The target was a DUF3022 domain-containing protein from Burkholderia, and the sequence used may represent a single domain of it. Its binding site combined a helical face with neighbouring strands and loops, presenting hydrophobic side chains among charged ones.

Target sequence: MAILSLLRQRKEKGRMPGISLQELAFAYRAGERCEIWAVECATESRPVWTVEVVLFDDKKSFSLQGQRGAQRTWRDFDRVASVLKETCPGLTEIKVKFANSPNNGGQQKVSENEQ

Starting minibinder, 94 residues: SSKERMAGMSPEEREENERIREELRGEALNLFTTNFEVFERVRALGMEDLTKEYKELAEAFFALLAGGLSARDAREFLRRLQDLVRRMRAALGL

Computed backbone of the complex, before any changes:
């Protein structure tokens, strides 16, 4: 059983804390071990992408958020990848989770962050 | 049930603590980002006590992000971070 999968299951029942792009940039630059996930989320219309960040070997998971603390979303994966490479220069790997099940956990937060 | 559990604080107290933590979070981020090169120099010069304290405060910052610090502890964390920055800069002659 993957530790990340277990943490996501528990986070779906409670609020996941937020992290900003600038905070992610700091964590990455400071040499923190960052596992970055691009997560495709089903919506009422087209799917959108969100970002989740795991720090300290799966001890803390964060949802990437914008200025007002709402989850950041993107329509296109290419834009997610570009933002992450710009925020974390030298990033070589991200993990991807496609929306292929209704219990992908980002769905209910997405409708507030049209971009 | 209204009865929402307040963990020893009223809803108004919880909202105010959250506002304070968000404000201090932004101030701390600014200190970390504007002084990152100072930290890198301190670490490269092998100043072990300052480097250890920096690591401790970086961990406290991520606890703040995760909601793990009270507003009082967040204020103390920020005070310690401000003091650390001052001491690191003094150690480098800045």
């Amino acid at each position: 059983m993957a530790i990340l999968s277990l943490l996501r299951q528990r986070k779906e029942k409670g609020r996941m804390p937020g992290i900003s792009l600038q905070e992610l940039a700091f964590a990455y630059r400071a040499g923190e071990r960052c596992e970055i996930w691009a997560v495709e989320c089903a919506t009422e219309s087209r799917p959108v992408w969100t970002v989740e960040v795991v720090l300290f070997d799966d001890k803390k998971s964060f949802s990437l958020q914008g200025q007002r603390g709402a989850q950041r979303t993107w329509r296109d994966f290419d834009r997610v990848a570009s933002v992450l490479k710009e925020t974390c220069p030298g990033l070589t790997e991200i993990k991807v989770k496609f929306a292929n099940s209704p219990n992908n956990g980002g769905q209910q937060k997405v409708s507030e962050n049209e971009q | 049930s209204s009865k929402e559990r307040m963990a020893g604080m009223s809803p108004e107290e919880r909202e105010e603590n959250e506002r304070i933590r968000e404000e201090l979070r932004g101030e701390a981020l600014n200190l970390f980002t504007t002084n990152f090169e100072v930290f890198e120099r301190v670490r490269a010069l092998g100043m072990e006590d300052l480097t250890k304290e920096y690591k401790e405060l970086a961990e406290a910052f991520f606890a703040l992000l995760a909601g793990g610090l009270s507003a009082r502890d967040a204020r103390e964390f920020l005070r310690r971070l401000q003091d650390l920055v001052r001491r690191m800069r003094a150690a480098l002659g800045l």

The binder initially engaged this site through its second and third helices. Binder F32, F61 and F62 gathered around target F26, while binder L29, F36, L65 and A66 extended the packing. Binder R25 formed a salt bridge with target E23 and a hydrogen bond to the backbone of target G18.

The mutants formed a ranked series, each built on and compared with the current lead, the best design up to that point. No affinities were measured, and all structures and binding outcomes were computational predictions.

## Mutant 1: F32T

The first replacement modelled was F32T, and it appeared to impair binding severely. Binder F32, on helix 2, had rested against target F26, whereas the mutant could not be placed on the target with confidence. The small, polar threonine probably could not reproduce the packing of the ring.

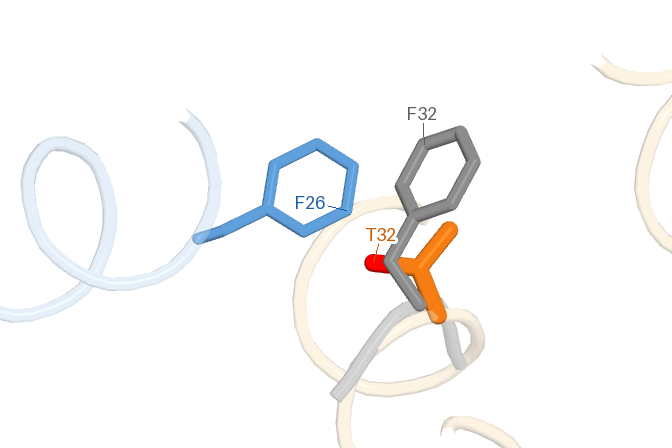
F32T laid onto the earlier design's pose, with the old side chain in gray, the new one in orange and target F26 in blue. Each close-up shows one of several predicted models, with close polar atoms joined by dashes; the text goes by what most predictions agree on, which may be fewer bonds.

## Mutant 2: F32Y/F36Y

With F32Y/F36Y, the binder's predicted hold on the target was looser. Binder Y32 still met target F26, and Y36, a turn further along helix 2, kept its packing with target R29 and added a hydrogen bond to it. The pose shifted, bringing binder Y54 and A58 against target F26 and letting binder R43 hydrogen-bond to the backbone of target R29. These gains left the decline unexplained.

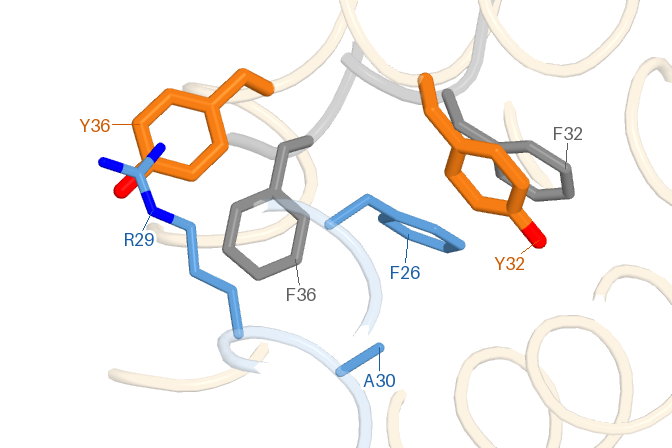
F32Y/F36Y beside target F26, R29 and A30.

## Mutant 3: G68E

In the G68E mutant, the computed interaction with the target was strengthened. Binder G68, in the loop after helix 3, had made no persistent contact, but glutamate formed a salt bridge with target K60 in an altered pose. Pairing a carboxylate with this lysine plausibly anchored the edge of the interface. The mutant became the current lead, and G68E was carried forward.

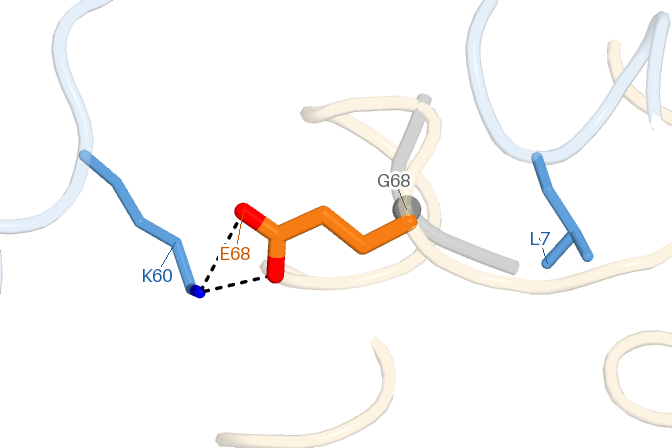
G68E with target L7 and K60, the old binder laid onto the new pose.

## Mutant 4: F62L

F62L in the binder, compared with the current lead, produced far looser predicted binding. From helix 3, the phenylalanine had spanned target F26, A27, E32 and L55. Leucine retained only target E32 and L55, and the binder moved. Hydrophobicity alone therefore seemed insufficient where a ring had bridged the target's helix and strand.

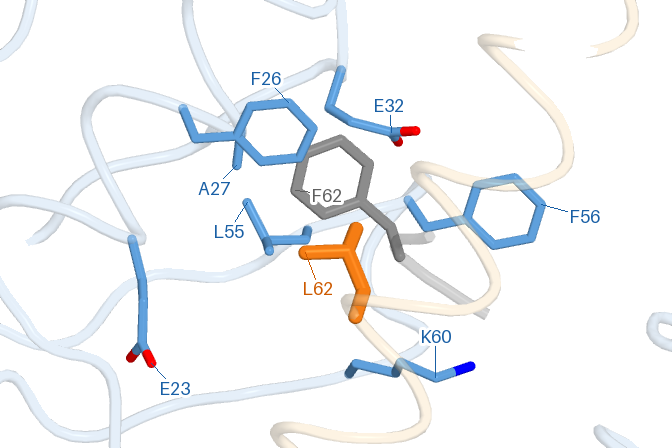
Binder F62L among target F26, A27, E32 and L55.

## Mutant 5: N17D

Under N17D, the modelled interface became neither appreciably stronger nor weaker. Neither asparagine nor aspartate at this helix 2 position contacted the target steadily, which probably explained why the added charge was tolerated. The replacement was not retained.

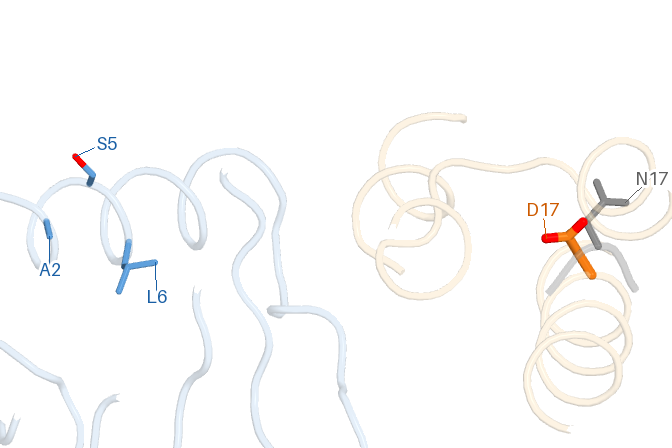
N17D shown with target A2, S5 and L6.

## Mutant 6: F36L/E59D/F62R

When F36L/E59D/F62R was modelled, it appeared to impair binding greatly, and no reliable complex emerged. In the current lead, binder F36 lay against target R29 and A30, binder F62 sat between target F26 and L55, and binder E59 had no stable partner. A charged arginine may have suited the largely nonpolar surroundings of position 62 poorly, although its effect was not isolated.

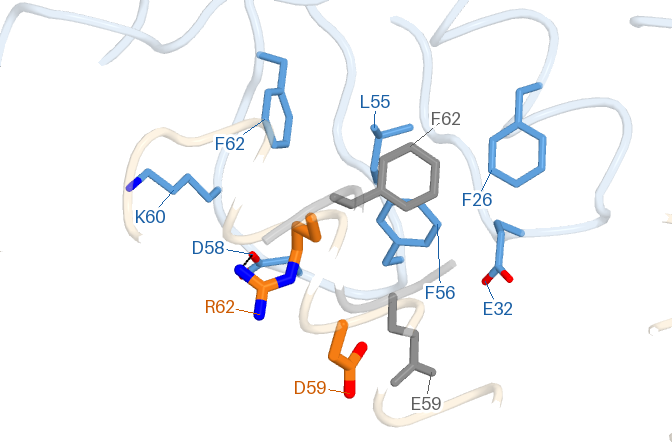
Binder E59D and F62R with target F26, E32, L55 and D58.

## Mutant 7: E40L/A66L

The predicted effect of E40L/A66L was a much looser hold on the target. Binder position 40 lacked a steady contact both before and after. On helix 3, A66 had touched target F62, and leucine reached target K60 as well, but the pose changed and binder F36 lost target A30. The extra bulk at position 66 may have displaced the binder, though the loss of charge at position 40 could also have contributed.

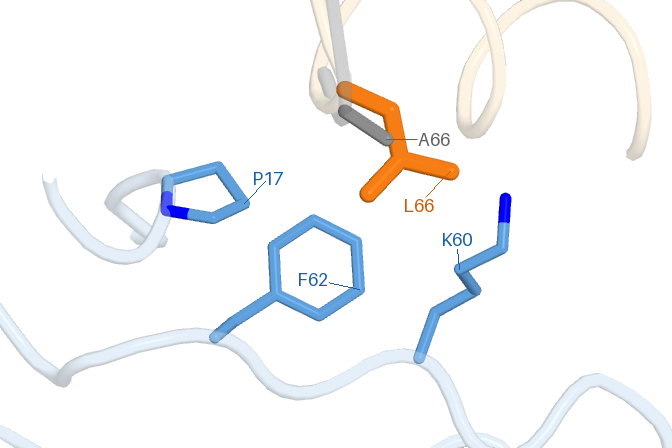
A66L beside target P17, K60 and F62.

## Mutant 8: N17I/L29K/F62Y

In the N17I/L29K/F62Y mutant, the predicted interaction was greatly weakened, and the binding arrangement became uncertain. Binder N17 had made no lasting contact, whereas L29 had lain along target Q22, E23 and F26, and binder F62 had also met target F26. A lysine within that packing was one possible cause, but the simultaneous replacements prevented attribution.

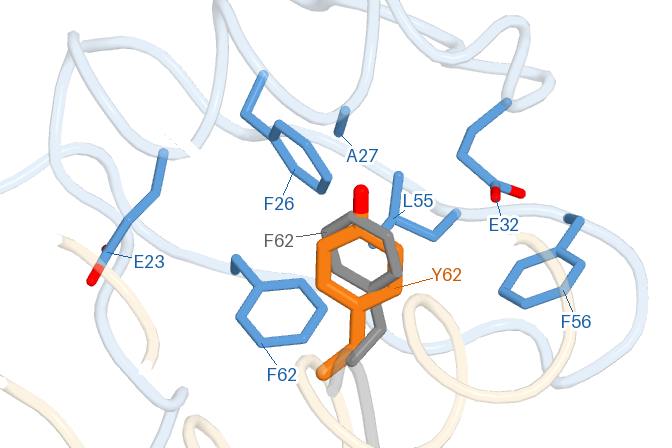
Binder F62Y with target F26, A27, E32 and L55.

## Mutant 9: F32M/F36E

Relative to the current lead, F32M/F36E produced much looser computed binding. In a shifted pose, binder M32 maintained contact with target F26. Binder E36 lay against target R29 and formed a salt bridge with it, but lacked the phenylalanine's contact with target A30. The new charge pair apparently did not compensate for removing both aromatic surfaces from helix 2.

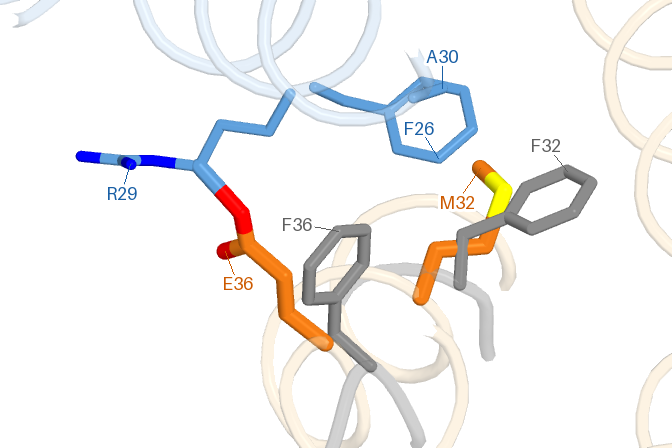
F32M/F36E with target F26, R29 and A30.

## Mutant 10: K55R/F61V

Under K55R/F61V, the interface was predicted to become far weaker, with no dependable placement of the binder. On helix 3, K55 had not engaged the target consistently, while F61 had pressed against target E23 and F26. Because K55R conserved the charge, shortening the side chain at position 61 seemed the likelier cause.

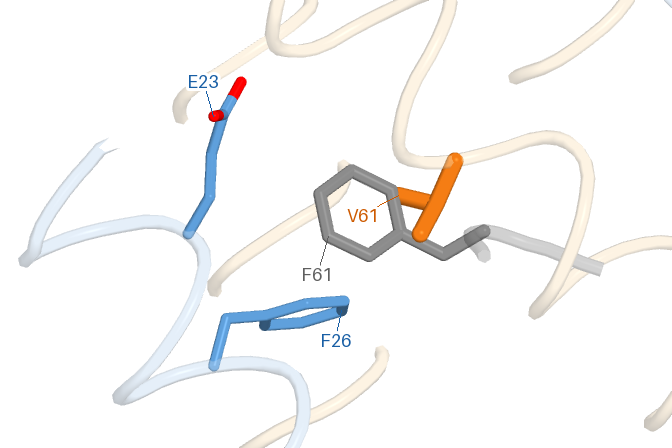
F61V beside target E23 and F26.

## Mutant 11: F32W/E59M

Modelling of F32W/E59M indicated impaired binding. Tryptophan preserved the contact with target F26, and neither residue at binder position 59 had a steady partner. As the binder repositioned, its Y54 settled against target A30 and its F36 lost that contact. The larger ring may have forced a less favorable fit, although E59M was not examined separately.

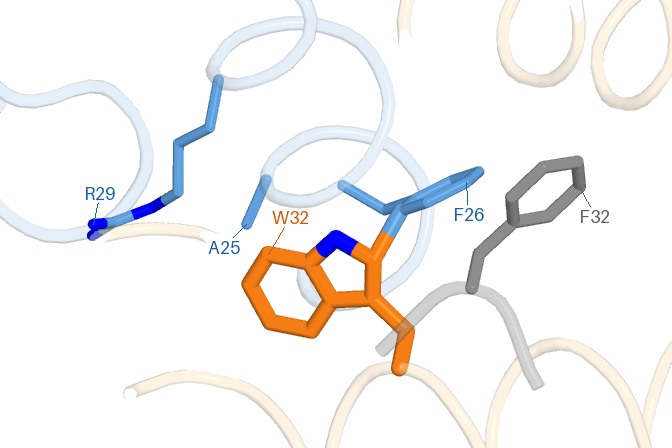
F32W with target A25, F26 and R29.

## Mutant 12: F32M/F62N

With F32M/F62N, the binder's expected hold on the target was far looser, and no bound orientation could be assigned confidently. Both phenylalanines had contacted target F26, from different helices. A flexible methionine and a short, polar asparagine probably enclosed that ring less effectively.

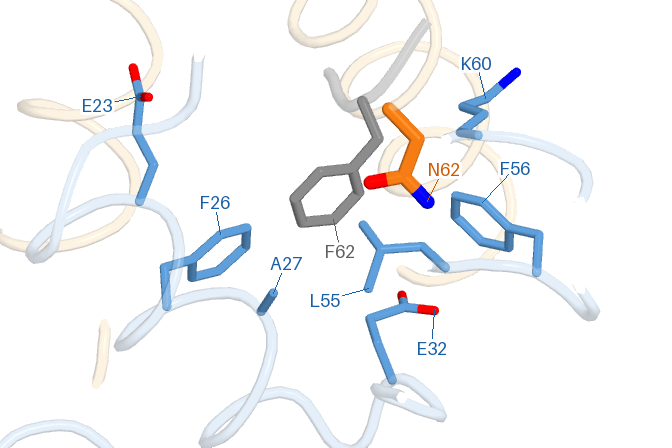
Binder F62N laid onto the earlier design's pose, with target F26, A27, E32 and L55.

## Mutant 13: F61W

In the F61W mutant, the modelled interaction was sharply weakened. Tryptophan kept the contact with target E23 but not with target F26. The accompanying movement also separated binder F62 from target F26 and binder F36 from target A30. Together with the earlier valine mutant, this suggested that position 61 required a close match in size and shape.

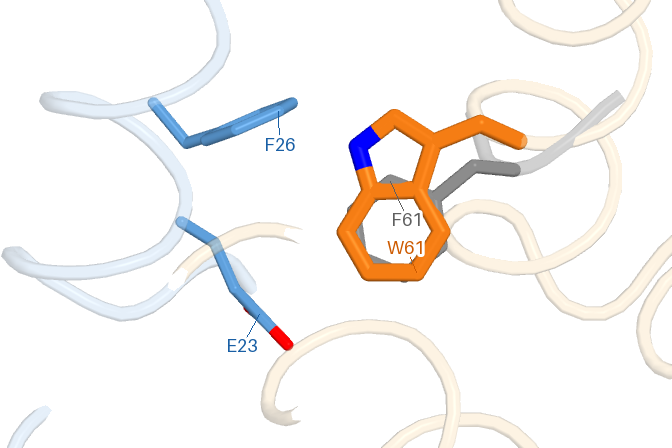
F61W beside target E23 and F26.

## Mutant 14: R21L/F61V

R21L/F61V, set against the current lead, gave far looser predicted binding and no trustworthy model of the complex. Binder R21, on helix 2, had made no sustained contact, whereas F61 had met target E23 and F26. The recurrence of this outcome with a different accompanying replacement supported the inference that valine was too small for position 61.

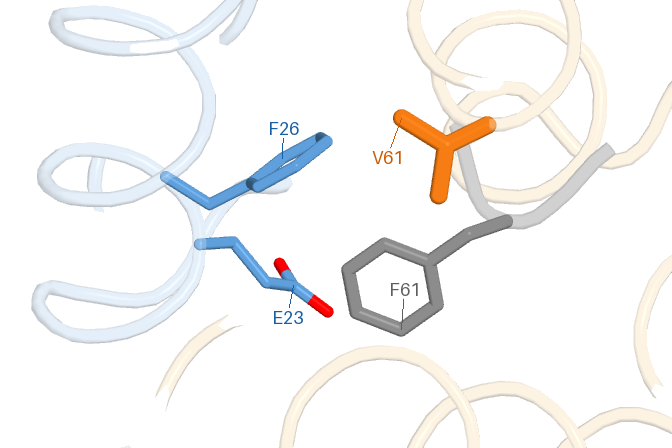
F61V shown with target E23 and F26.

## Mutant 15: F32L/F36P/A63S

Under F32L/F36P/A63S, the computed interface became weaker. The pose moved, with binder L32 still against target F26, but P36 only grazed target R29, where phenylalanine had covered R29 and A30. Binder position 63 remained in marginal contact with target K60. Reduced packing and proline's tendency to disturb helices were both plausible contributors.

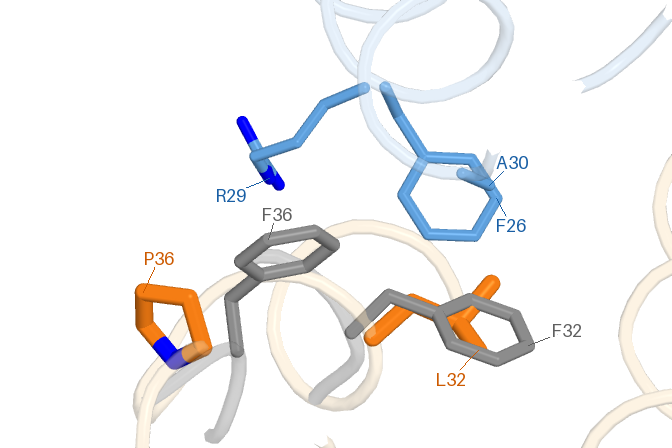
F32L and F36P with target F26, R29 and A30.

## Mutant 16: L24V/F62Y

The replacements modelled here were L24V/F62Y, and they appeared to enhance binding. Binder position 24, on helix 2, had no regular contact in either form. Binder Y62 preserved the ring's packing with target F26, A27, E32 and L55, extended it to target K60, and hydrogen-bonded to target E32. Tyrosine was thus the likelier source of the gain, although it was not isolated. By inference, the decline of N17I/L29K/F62Y had come from the other replacements or from their combination with tyrosine. L24V/F62Y joined G68E in the current lead.

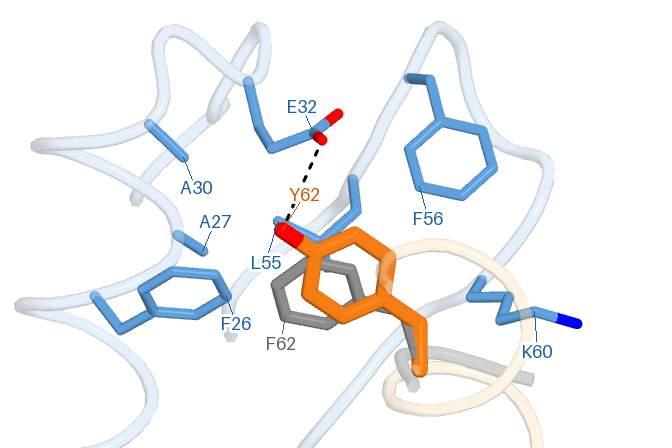
Binder F62Y among target F26, A27, E32, L55 and K60.

## Mutant 17: F39Y/Y54F/E59K

The predicted effect of F39Y/Y54F/E59K was a tighter hold on the target. Binder position 39 made no steady contact before or after. On helix 3, Y54 had only brushed target F26 and A30, whereas F54 packed against target F26, as binder F36 and A58 now also did. Unlike the glutamate it replaced, binder K59 formed salt bridges with target E32 and D58 and lay against the latter. Better charge complementarity and fuller enclosure of target F26 may both have helped, but their contributions could not be separated. All three replacements were retained.

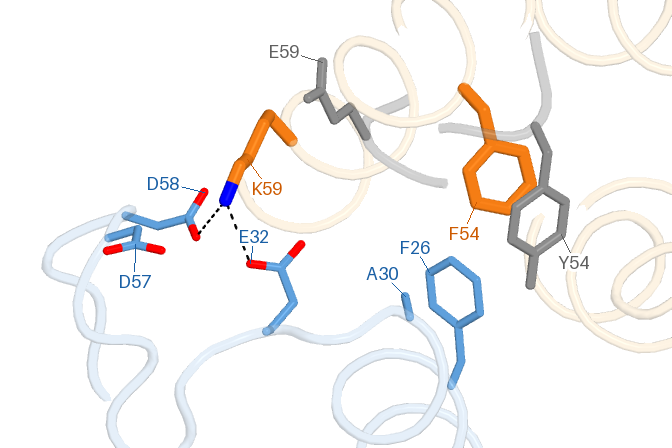
Y54F and E59K with target F26, A30, E32 and D58.

## Interface requirements

The highest-ranked design carried L24V/F39Y/Y54F/E59K/F62Y/G68E. It was predicted to bind far better than the starting design, and its interface was modelled with confidence.

Final sequence: SSKERMAGMSPEEREENERIREEVRGEALNLFTTNFEVYERVRALGMEDLTKEFKELAKAFYALLAGELSARDAREFLRRLQDLVRRMRAALGL

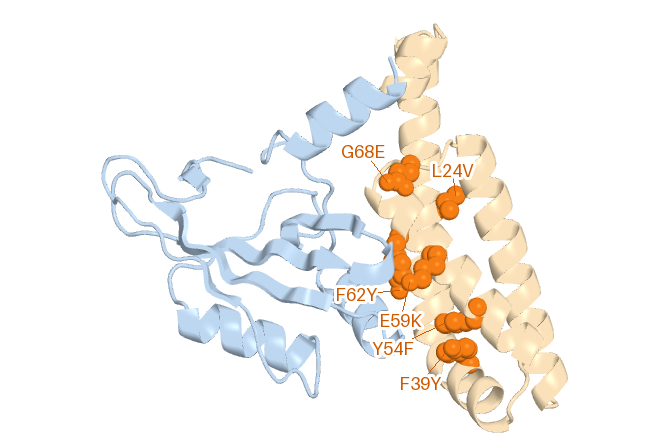
The final complex, with the target in pale blue, the binder in pale orange and side chains that differ from the start as orange spheres.

The predictions favored a closely fitted aromatic cluster around target F26. At its core were phenylalanines at binder positions 32 and 61 and a ring at position 62, preferably a tyrosine able to hydrogen-bond to target E32. Binder F36, F54 and A58 completed the cluster, with L29, L65 and a small residue at position 66 packing alongside it.

Around this core, the models favored complementary charges. Binder R25 paired with target E23, binder K59 with target E32 and D58, and binder E68 with target K60. In the final complex, binder E37 and E40 also formed salt bridges with target R29.

The predictions argued most directly against threonine at binder position 32, tryptophan at 61 and leucine at 62. Combined mutants further suggested avoiding other departures from phenylalanine at 32, 36 and 61, nonaromatic polar residues at 62, lysine at 29 and added bulk at 66. Overall, new polar contacts accompanied better predicted binding when the aromatic packing was preserved.